User: What is the target?

Expert: It is a lipoate-protein ligase from the TACK group of archaea, possibly just one domain of the enzyme. The binder is a nanobody.

User: These are the sequences, each numbered sequentially rather than by an antibody scheme.

Target: MSKTGFSIHKARKGLIKCRVEYDPSRKIILKVDITGDFFLYPEDSLSVLMDRLKGVSIDRNEIAKVIRDVFNEYKVSHPGIEIDDFVKVIYESTLGEVDA

Starting nanobody: QVQLQESGGGLVQAGGSLRLSCAASGSSVSRYIMGWYRQAPGKLRELVAAINRSGATIYADSVKGRFTISRDNAKNTVYLQMNSLKAEDTAVYYCNAFDTSTFPPRAYWGQGTQVTVSS

Here is the predicted structure of the unmutated complex.
Amino acid sequence: MSKTGFSIHKARKGLIKCRVEYDPSRKIILKVDITGDFFLYPEDSLSVLMDRLKGVSIDRNEIAKVIRDVFNEYKVSHPGIEIDDFVKVIYESTLGEVDA
Amino acid sequence: QVQLQESGGGLVQAGGSLRLSCAASGSSVSRYIMGWYRQAPGKLRELVAAINRSGATIYADSVKGRFTISRDNAKNTVYLQMNSLKAEDTAVYYCNAFDTSTFPPRAYWGQGTQVTVSS
Repeated sequence: MSKTGFSIHKARKGLIKCRVEYDPSRKIILKVDITGDFFLYPEDSLSVLMDRLKGVSIDRNEIAKVIRDVFNEYKVSHPGIEIDDFVKVIYESTLGEVDA
Repeated sequence: QVQLQESGGGLVQAGGSLRLSCAASGSSVSRYIMGWYRQAPGKLRELVAAINRSGATIYADSVKGRFTISRDNAKNTVYLQMNSLKAEDTAVYYCNAFDTSTFPPRAYWGQGTQVTVSS
């Protein structure tokens, strides 16, 4: 049985919106959708990241490792956004529904 | 959806200035992360400058302090002011609109305008 969560995070030079579908019993990510207003290059690296997060444990350190691996492999430029900004918004999206 | 048309390119002496314009139609520039890229012969296309929807800007190290990106929503136009031009700035300059508000993200490109910097 899967759940869906949503979070928004403001970084230094951007806004990151995240929707995560996850399995709370297995504590794994099933799908991540990231949108917003932030600089990330090359442009298709975001799609790679979202794909690589499927099946990852709902754990800040594990999520951070996946993001670092993708960013190093694809030489991703992310001015004004830190890896922790992505980790935070993804992890917070697994905490269930958040009232506005 | 959005169509982009660059203008303002040309031949200029080193040390000179040019202002490139990117006129948009079919959609508002305010919807997109707008950018300028350039491609010199035999080189990969590279990002020069970008401005996001909230107005934050980034620049390639090679142009920082010399180039300025700006946006005029009323005229639906994005500009690149290029000062202190150098021979290495010679390239075709492309305007880009990048939509990250929906999934999957989509990019739209203009046809490009030539900038040639002579000694």

Where is the site?

Expert: It centres on the target's strand residues Thr35, Gly36 and Asp37 and loop residues Phe39, Tyr41 and Glu43, with Lys13 and Pro79 nearby. The structures, and every judgment of whether binding rises or falls, are computed rather than measured. Each mutant is compared with the baseline, the best design so far.

User: Give a verdict on the nanobody mutation Ile58Pro: tighter, looser or the same binding?

Expert: Looser, by prediction. Proline at this CDR2 position still rests against the target's Phe39 and Pro79, as isoleucine does, but the neighbouring binder residue Thr57 loses its backbone hydrogen bond to target Lys13. Proline's ring may constrain the backbone unfavourably.

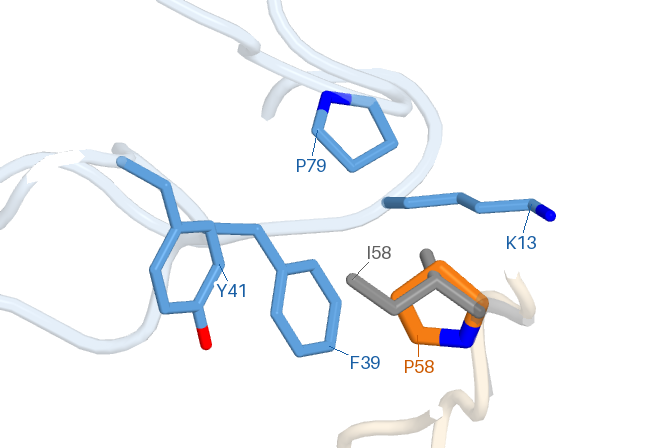
Ile58Pro near target Lys13, Phe39, Tyr41 and Pro79, with the old side chain gray, the new one orange and target residues blue. Each close-up shows one of several predicted models, with close polar atoms joined by dashes; the text follows the consensus of the predictions, so the two can differ.

User: Is Ile58Gly likely to hurt the interaction?

Expert: Yes, it likely hurts badly, and no reliable pose emerges. Glycine has no side chain to lay against the target's Phe39 and Pro79, which suggests that this patch needs hydrophobic cover.

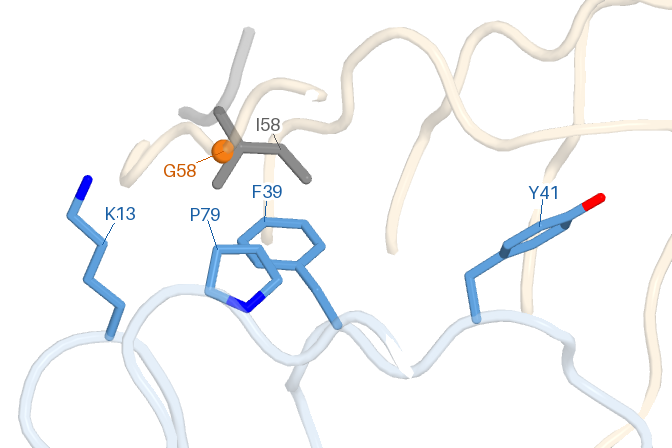
Ile58Gly near target Phe39, Tyr41 and Pro79.

User: Are Ile51Phe, Ser101His and Thr102Tyr together expected to enhance or reduce affinity?

Expert: They are expected to reduce it sharply, leaving the binding mode uncertain. In the baseline, Ile51 in CDR2 only grazes target Phe39, while Ser101 and Thr102 in CDR3 brush target Thr35. Three new rings may be too bulky, but this mutant cannot separate their effects.

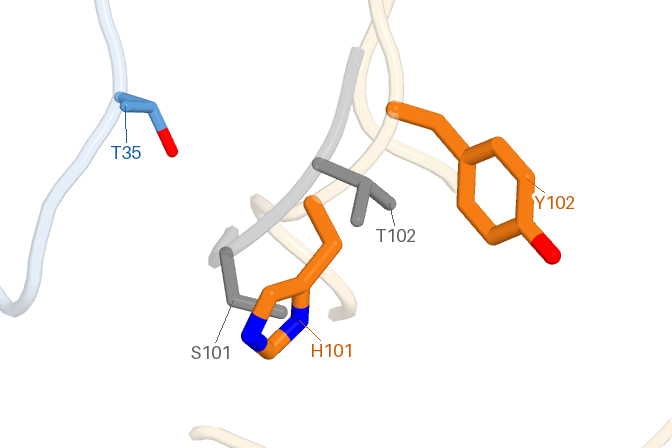
Ser101His and Thr102Tyr beside target Thr35.

User: Does combining Ile33Leu, Thr57Ile and Phe98Arg impair binding?

Expert: No, it improves predicted binding, and all three enter the baseline. In CDR1, Leu33 keeps isoleucine's contact with target Phe39 but drops the one with Asp37. Ile57 retains the backbone hydrogen bond to target Lys13. In CDR3, Arg98 lies against target Glu43 as phenylalanine did, now placing a positive charge by an acid. The binder's Asn52 also gains a hydrogen bond to the Asp37 backbone. This comparison alone credits no single mutation.

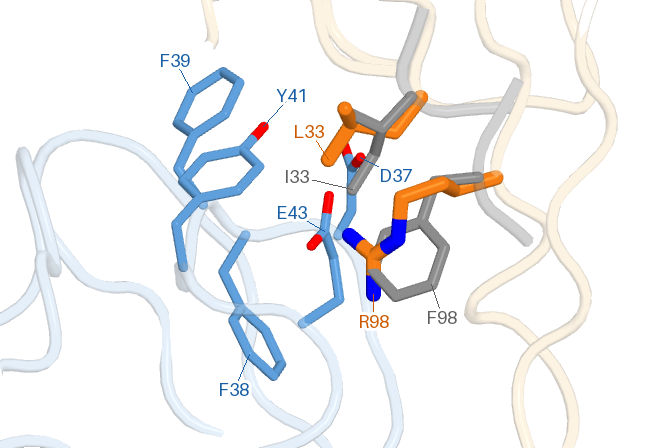
Ile33Leu and Phe98Arg near target Asp37, Phe39, Tyr41 and Glu43.

User: Tighter, looser or the same with Arg53Trp?

Expert: Much looser in the model. Arg53 in CDR2 forms a salt bridge with target Asp37 and a hydrogen bond to the Gly36 backbone. Tryptophan still hydrogen-bonds to Asp37 but loses both of those, and the binder's Thr100 loses its backbone pairing with Gly36. A neutral ring seems a poor substitute for a flexible cation beside this acid.

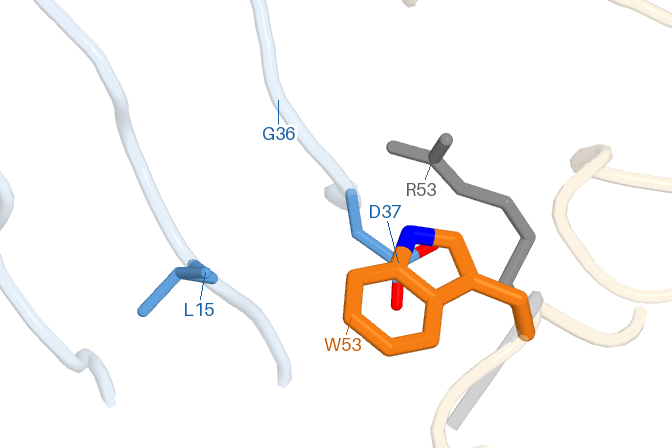
Arg53Trp near target Leu15, Gly36 and Asp37.

User: Would Arg98Ile hurt the interaction?

Expert: Yes, it probably would. Arginine lies against target Glu43, whereas the shorter, uncharged isoleucine hardly reaches it. New contacts elsewhere, including framework Tyr37 against target Tyr41, apparently do not compensate.

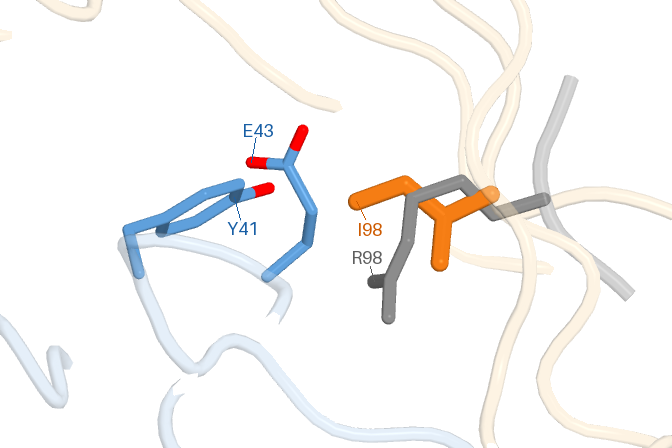
Arg98Ile near target Tyr41 and Glu43.

User: Should Ala50Arg enhance or reduce affinity?

Expert: A steep reduction is expected, with no dependable pose. Ala50 in CDR2 sets its methyl group against the target's Phe39. A long, charged side chain probably finds neither room nor a suitable environment there.

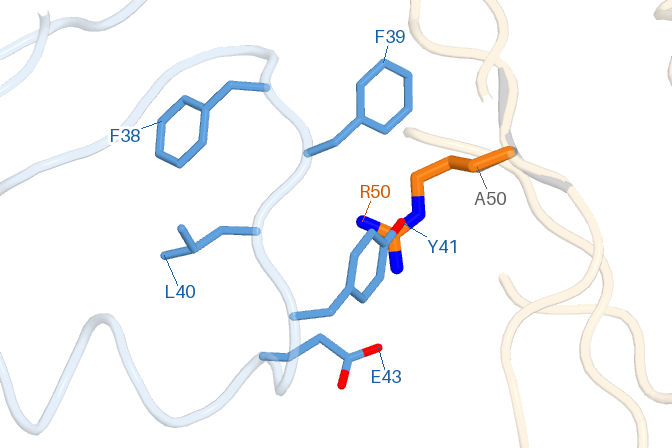
Ala50Arg laid onto the earlier design's pose, near target Phe39, Tyr41 and Glu43.

User: Does the reversion Arg98Phe impair binding?

Expert: Yes, predicted binding is severely impaired. Phenylalanine still contacts target Glu43, but the binder's Asn52 loses its hydrogen bond to the Asp37 backbone. This isolates one part of the earlier triple mutant: with Leu33 and Ile57 present, arginine matters. Both hydrophobic replacements fare worse, so its charge plausibly helps, although no salt bridge is modelled.

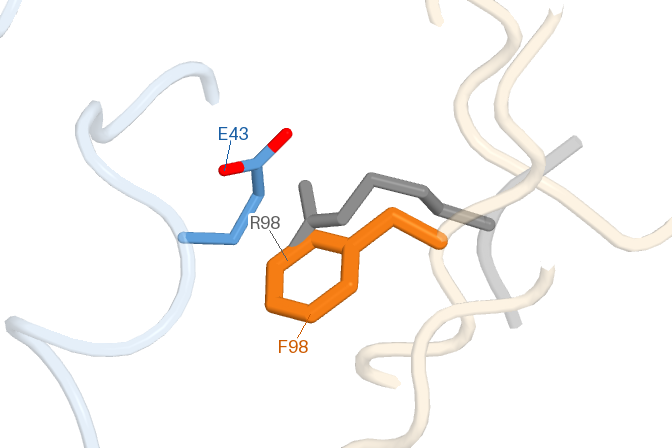
Arg98Phe beside target Glu43.

User: What is the verdict on Ser54Thr, Ile57Thr and Arg98Asp together?

Expert: Far looser, as computed, and the complex cannot be placed with confidence. In the baseline, Ser54 and Ile57 in CDR2 make backbone hydrogen bonds to target Asp37 and Lys13, respectively. Swapping Arg98 for an acid beside target Glu43 could cause repulsion, but the other two mutations may contribute.

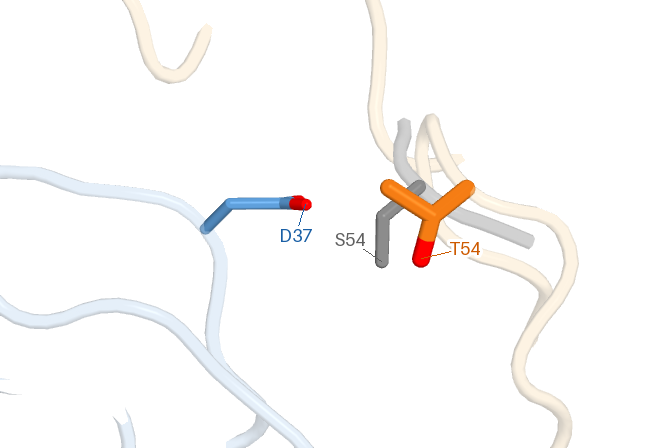
Ser54Thr laid onto the earlier design's pose, beside target Asp37.

User: Are Ala50Phe, Asn52Gln and Thr100Ser likely to hurt as a set?

Expert: Yes, they likely hurt a great deal, and no trustworthy pose remains. All three alter central contacts: Ala50 meets target Phe39, Asn52 in CDR2 hydrogen-bonds to Asp37, and Thr100 in CDR3 hydrogen-bonds to Gly36. Crowding around Phe39 is plausible, though no one mutation can be blamed.

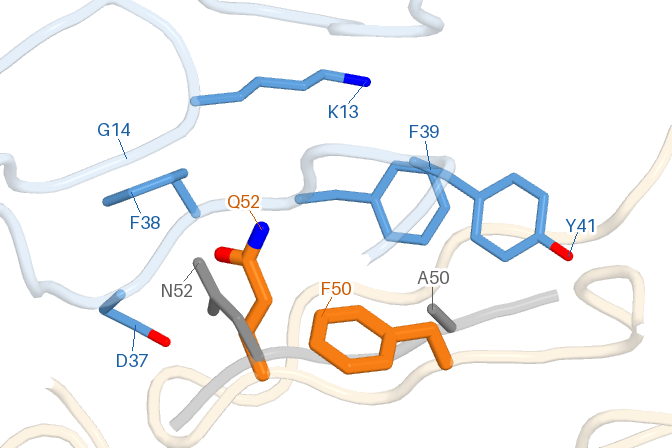
Asn52Gln and Ala50Phe near target Lys13, Asp37, Phe39 and Tyr41.

User: Is Asn52Tyr expected to be affinity-enhancing or affinity-reducing?

Expert: It is expected to be strongly reducing, with the pose unresolved. Asparagine hydrogen-bonds to both the side chain and backbone of target Asp37 while nestling against Phe39. Tyrosine can form hydrogen bonds too, but its hydroxyl sits beyond a large ring that probably cannot fit.

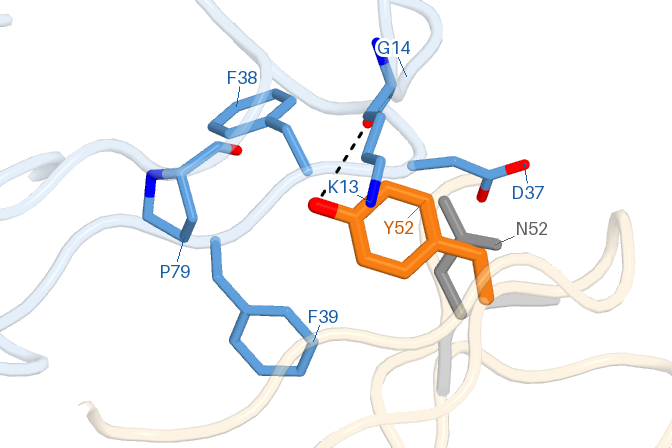
Asn52Tyr near target Lys13, Gly14, Asp37 and Phe39.

User: Does Ile51Phe on its own impair binding?

Expert: Yes, heavily, according to the prediction, which gives no convincing pose. It could therefore account for the decline of the earlier triple mutant containing it. Isoleucine's faint contact with target Phe39 explains little. This residue usually faces into the nanobody's core, so a ring might distort CDR2 from behind.

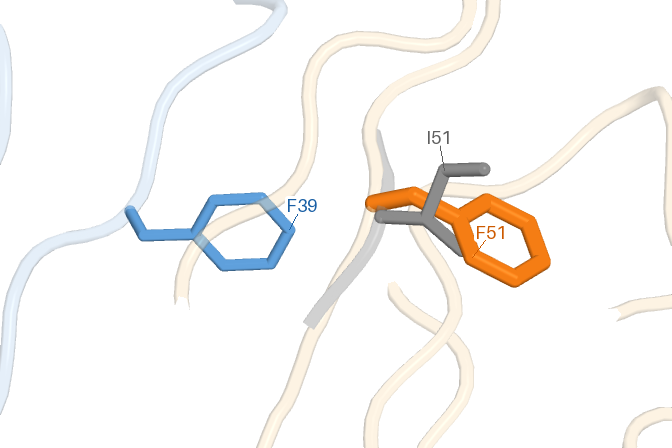
Ile51Phe near target Phe39.

User: Leu33Tyr: tighter, looser or the same?

Expert: It is predicted to be much looser, without a settled pose. Leucine sits against the target's Phe39, as the original isoleucine does. The space seems to suit a medium aliphatic side chain better than a larger ring with a polar tip.

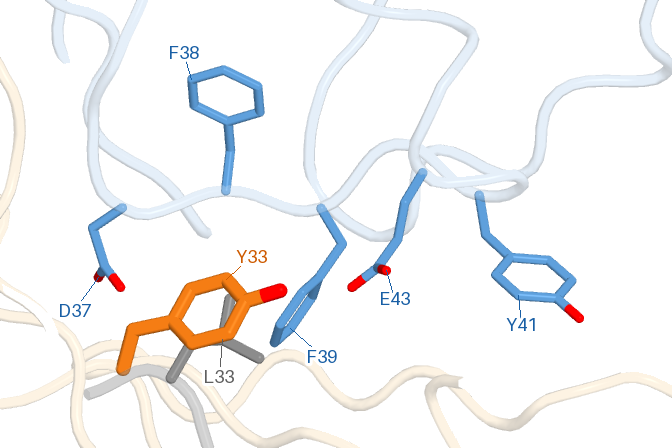
Leu33Tyr near target Asp37, Phe39 and Tyr41.

User: Is Ala50Gly likely to hurt the interaction?

Expert: Yes, it likely does. Without the methyl group, this position scarcely meets target Phe39, and the pose shifts. The binder's Asn52 also leaves Phe39, while Tyr37 and Ser54 lose hydrogen bonds to target Glu43 and Asp37, respectively. Alanine appears to fill a small gap that helps seat the nanobody.

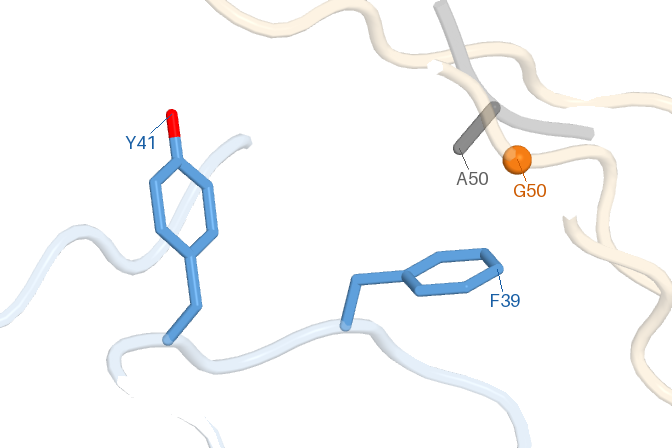
Ala50Gly near target Phe39 and Tyr41.

User: Would Asn52Leu enhance or reduce affinity?

Expert: It is expected to reduce it. Leucine is similar in shape to asparagine and still touches target Asp37, but it loses both hydrogen bonds to that residue and the contact with Phe39. Framework Tyr37 also loses its bond to target Glu43. The polar amide evidently adds something that shape alone cannot.

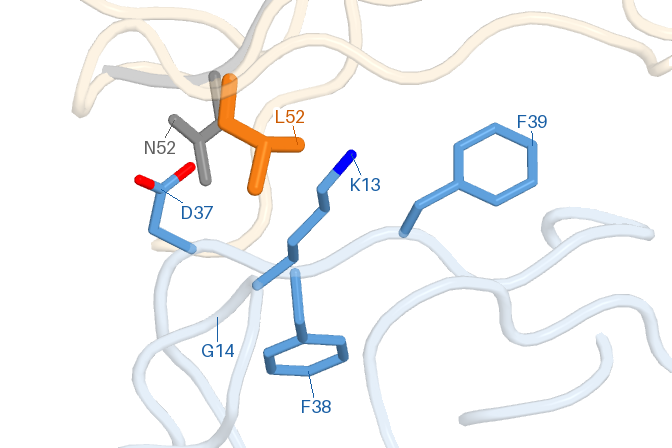
Asn52Leu near target Lys13, Asp37 and Phe39.

User: Does Asn52Ile impair binding?

Expert: Yes, modelled binding is greatly impaired, and no credible pose is found. Like leucine, isoleucine has no amide to offer target Asp37. It also branches closer to the backbone, which may explain why it fares worse in this confined spot.

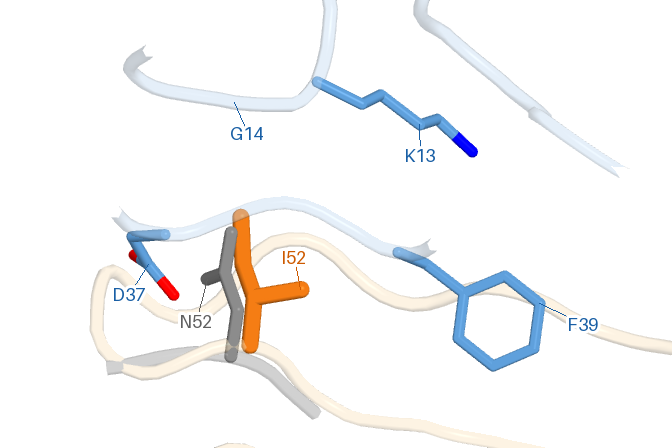
Asn52Ile near target Lys13, Asp37 and Phe39.

User: What is the verdict on Ala50Phe with Ala56Glu and Thr102Gln?

Expert: Far looser, by prediction. Phe50 touches target Phe38 as well as Phe39. Glu56 in CDR2 keeps alanine's contact with target Lys13, adding a salt bridge to Lys10 and a hydrogen bond to the Gly14 backbone. Gln102 loses threonine's light touch on Thr35. The pose shifts, however, and the binder's Leu33 and Asn52 both leave Phe39. The larger ring may be prying the interface apart, though it is not tested alone.

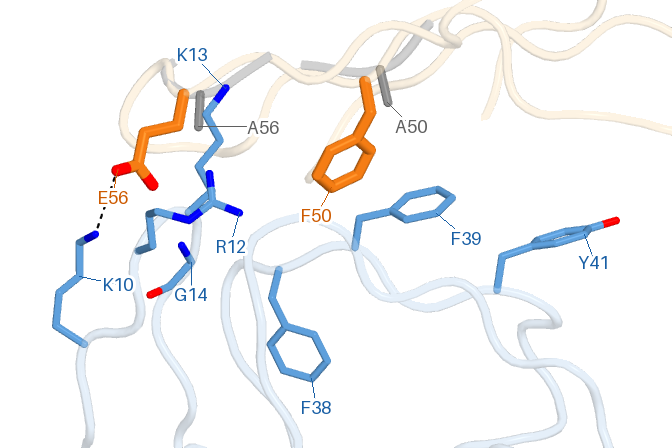
Ala56Glu and Ala50Phe near target Lys10, Lys13, Gly14, Phe38 and Phe39.

User: Is Ile58Leu likely to hurt the interaction?

Expert: No, it should help, and it joins the baseline. Leucine keeps the contacts with target Phe39 and Pro79 and also reaches Tyr41, probably because it branches farther out. Nearby, the binder's Asn52 trades its bond to the Asp37 side chain for one to the Lys13 backbone, and Ser54 gains a bond to Asp37. Ile57 loses its bond to Lys13 and Arg98 its contact with Glu43, but fuller hydrophobic packing seems to outweigh these losses.

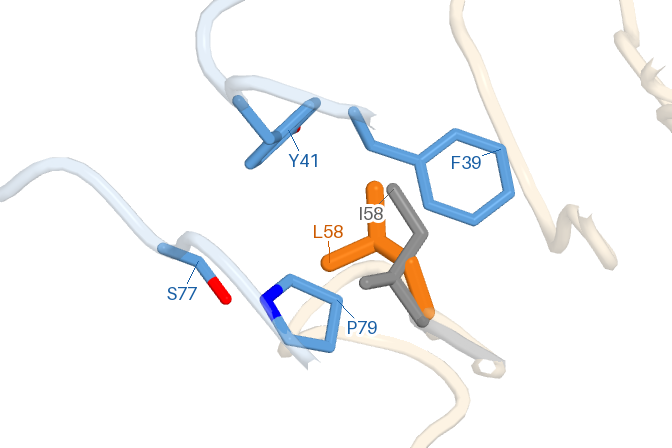
Ile58Leu near target Phe39, Tyr41, Ser77 and Pro79, with the old binder laid onto the new pose.

User: Is Pro104Ser expected to enhance or reduce affinity?

Expert: It is expected to enhance it, so the serine is kept. Neither residue at this CDR3 position holds a lasting contact with the target, but the binder's Ser101 gains a backbone hydrogen bond to target Lys17. Removing proline may free the loop to settle against that strand.

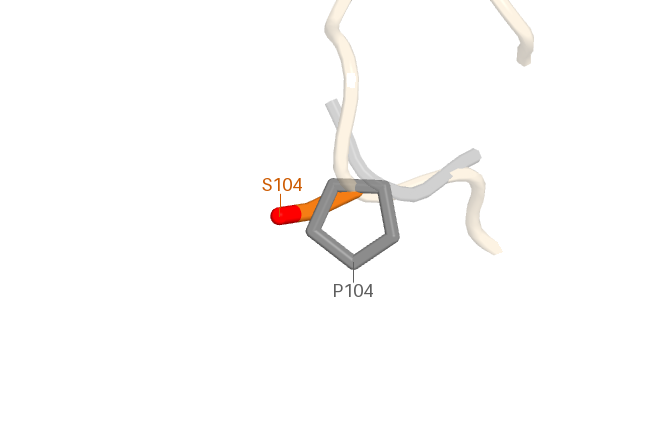
Pro104Ser, with no target residue close enough to be drawn.

User: Which design is best overall?

Expert: The one carrying Ile33Leu, Thr57Ile, Ile58Leu, Phe98Arg and Pro104Ser. It is predicted to bind far better than the starting nanobody, with a confidently modelled interface.

Final sequence: QVQLQESGGGLVQAGGSLRLSCAASGSSVSRYLMGWYRQAPGKLRELVAAINRSGAILYADSVKGRFTISRDNAKNTVYLQMNSLKAEDTAVYYCNARDTSTFSPRAYWGQGTQVTVSS

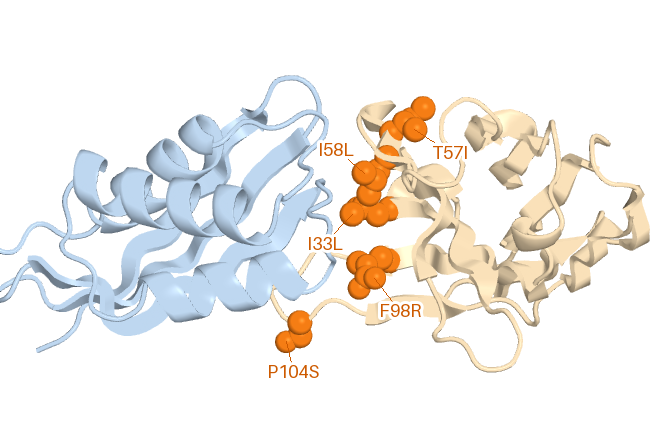
The whole final complex, with the target pale blue, the binder pale orange and the side chains that differ from the start as orange spheres.

User: What does this target want from a binder?

Expert: The predictions favor closely fitted aliphatic side chains around the target's Phe39: leucine at binder position 33, alanine at 50 and leucine at 58, which also covers target Tyr41 and Pro79.

Around target Asp37 they favor polar partners, with asparagine at 52 and arginine at 53, supported by Ser54. Arginine also beats the hydrophobic options at 98, near target Glu43, although the final model shows neither that contact nor the Arg53 salt bridge.

In CDR3, serine is preferred to proline at 104. Thr100 hydrogen-bonds to target Gly36, and Phe103 ends up against the strands bearing target Phe6, Lys17 and Thr35. Framework Tyr37 and Leu47 hold target Glu43 and Tyr41, respectively. None of those four binder residues is tested individually.

The predictions argue against aromatic rings at binder positions 33, 51, 52, 53 and 98, bulk at 50, glycine at 50 or 58, proline at 58, and hydrophobic replacements for Asn52.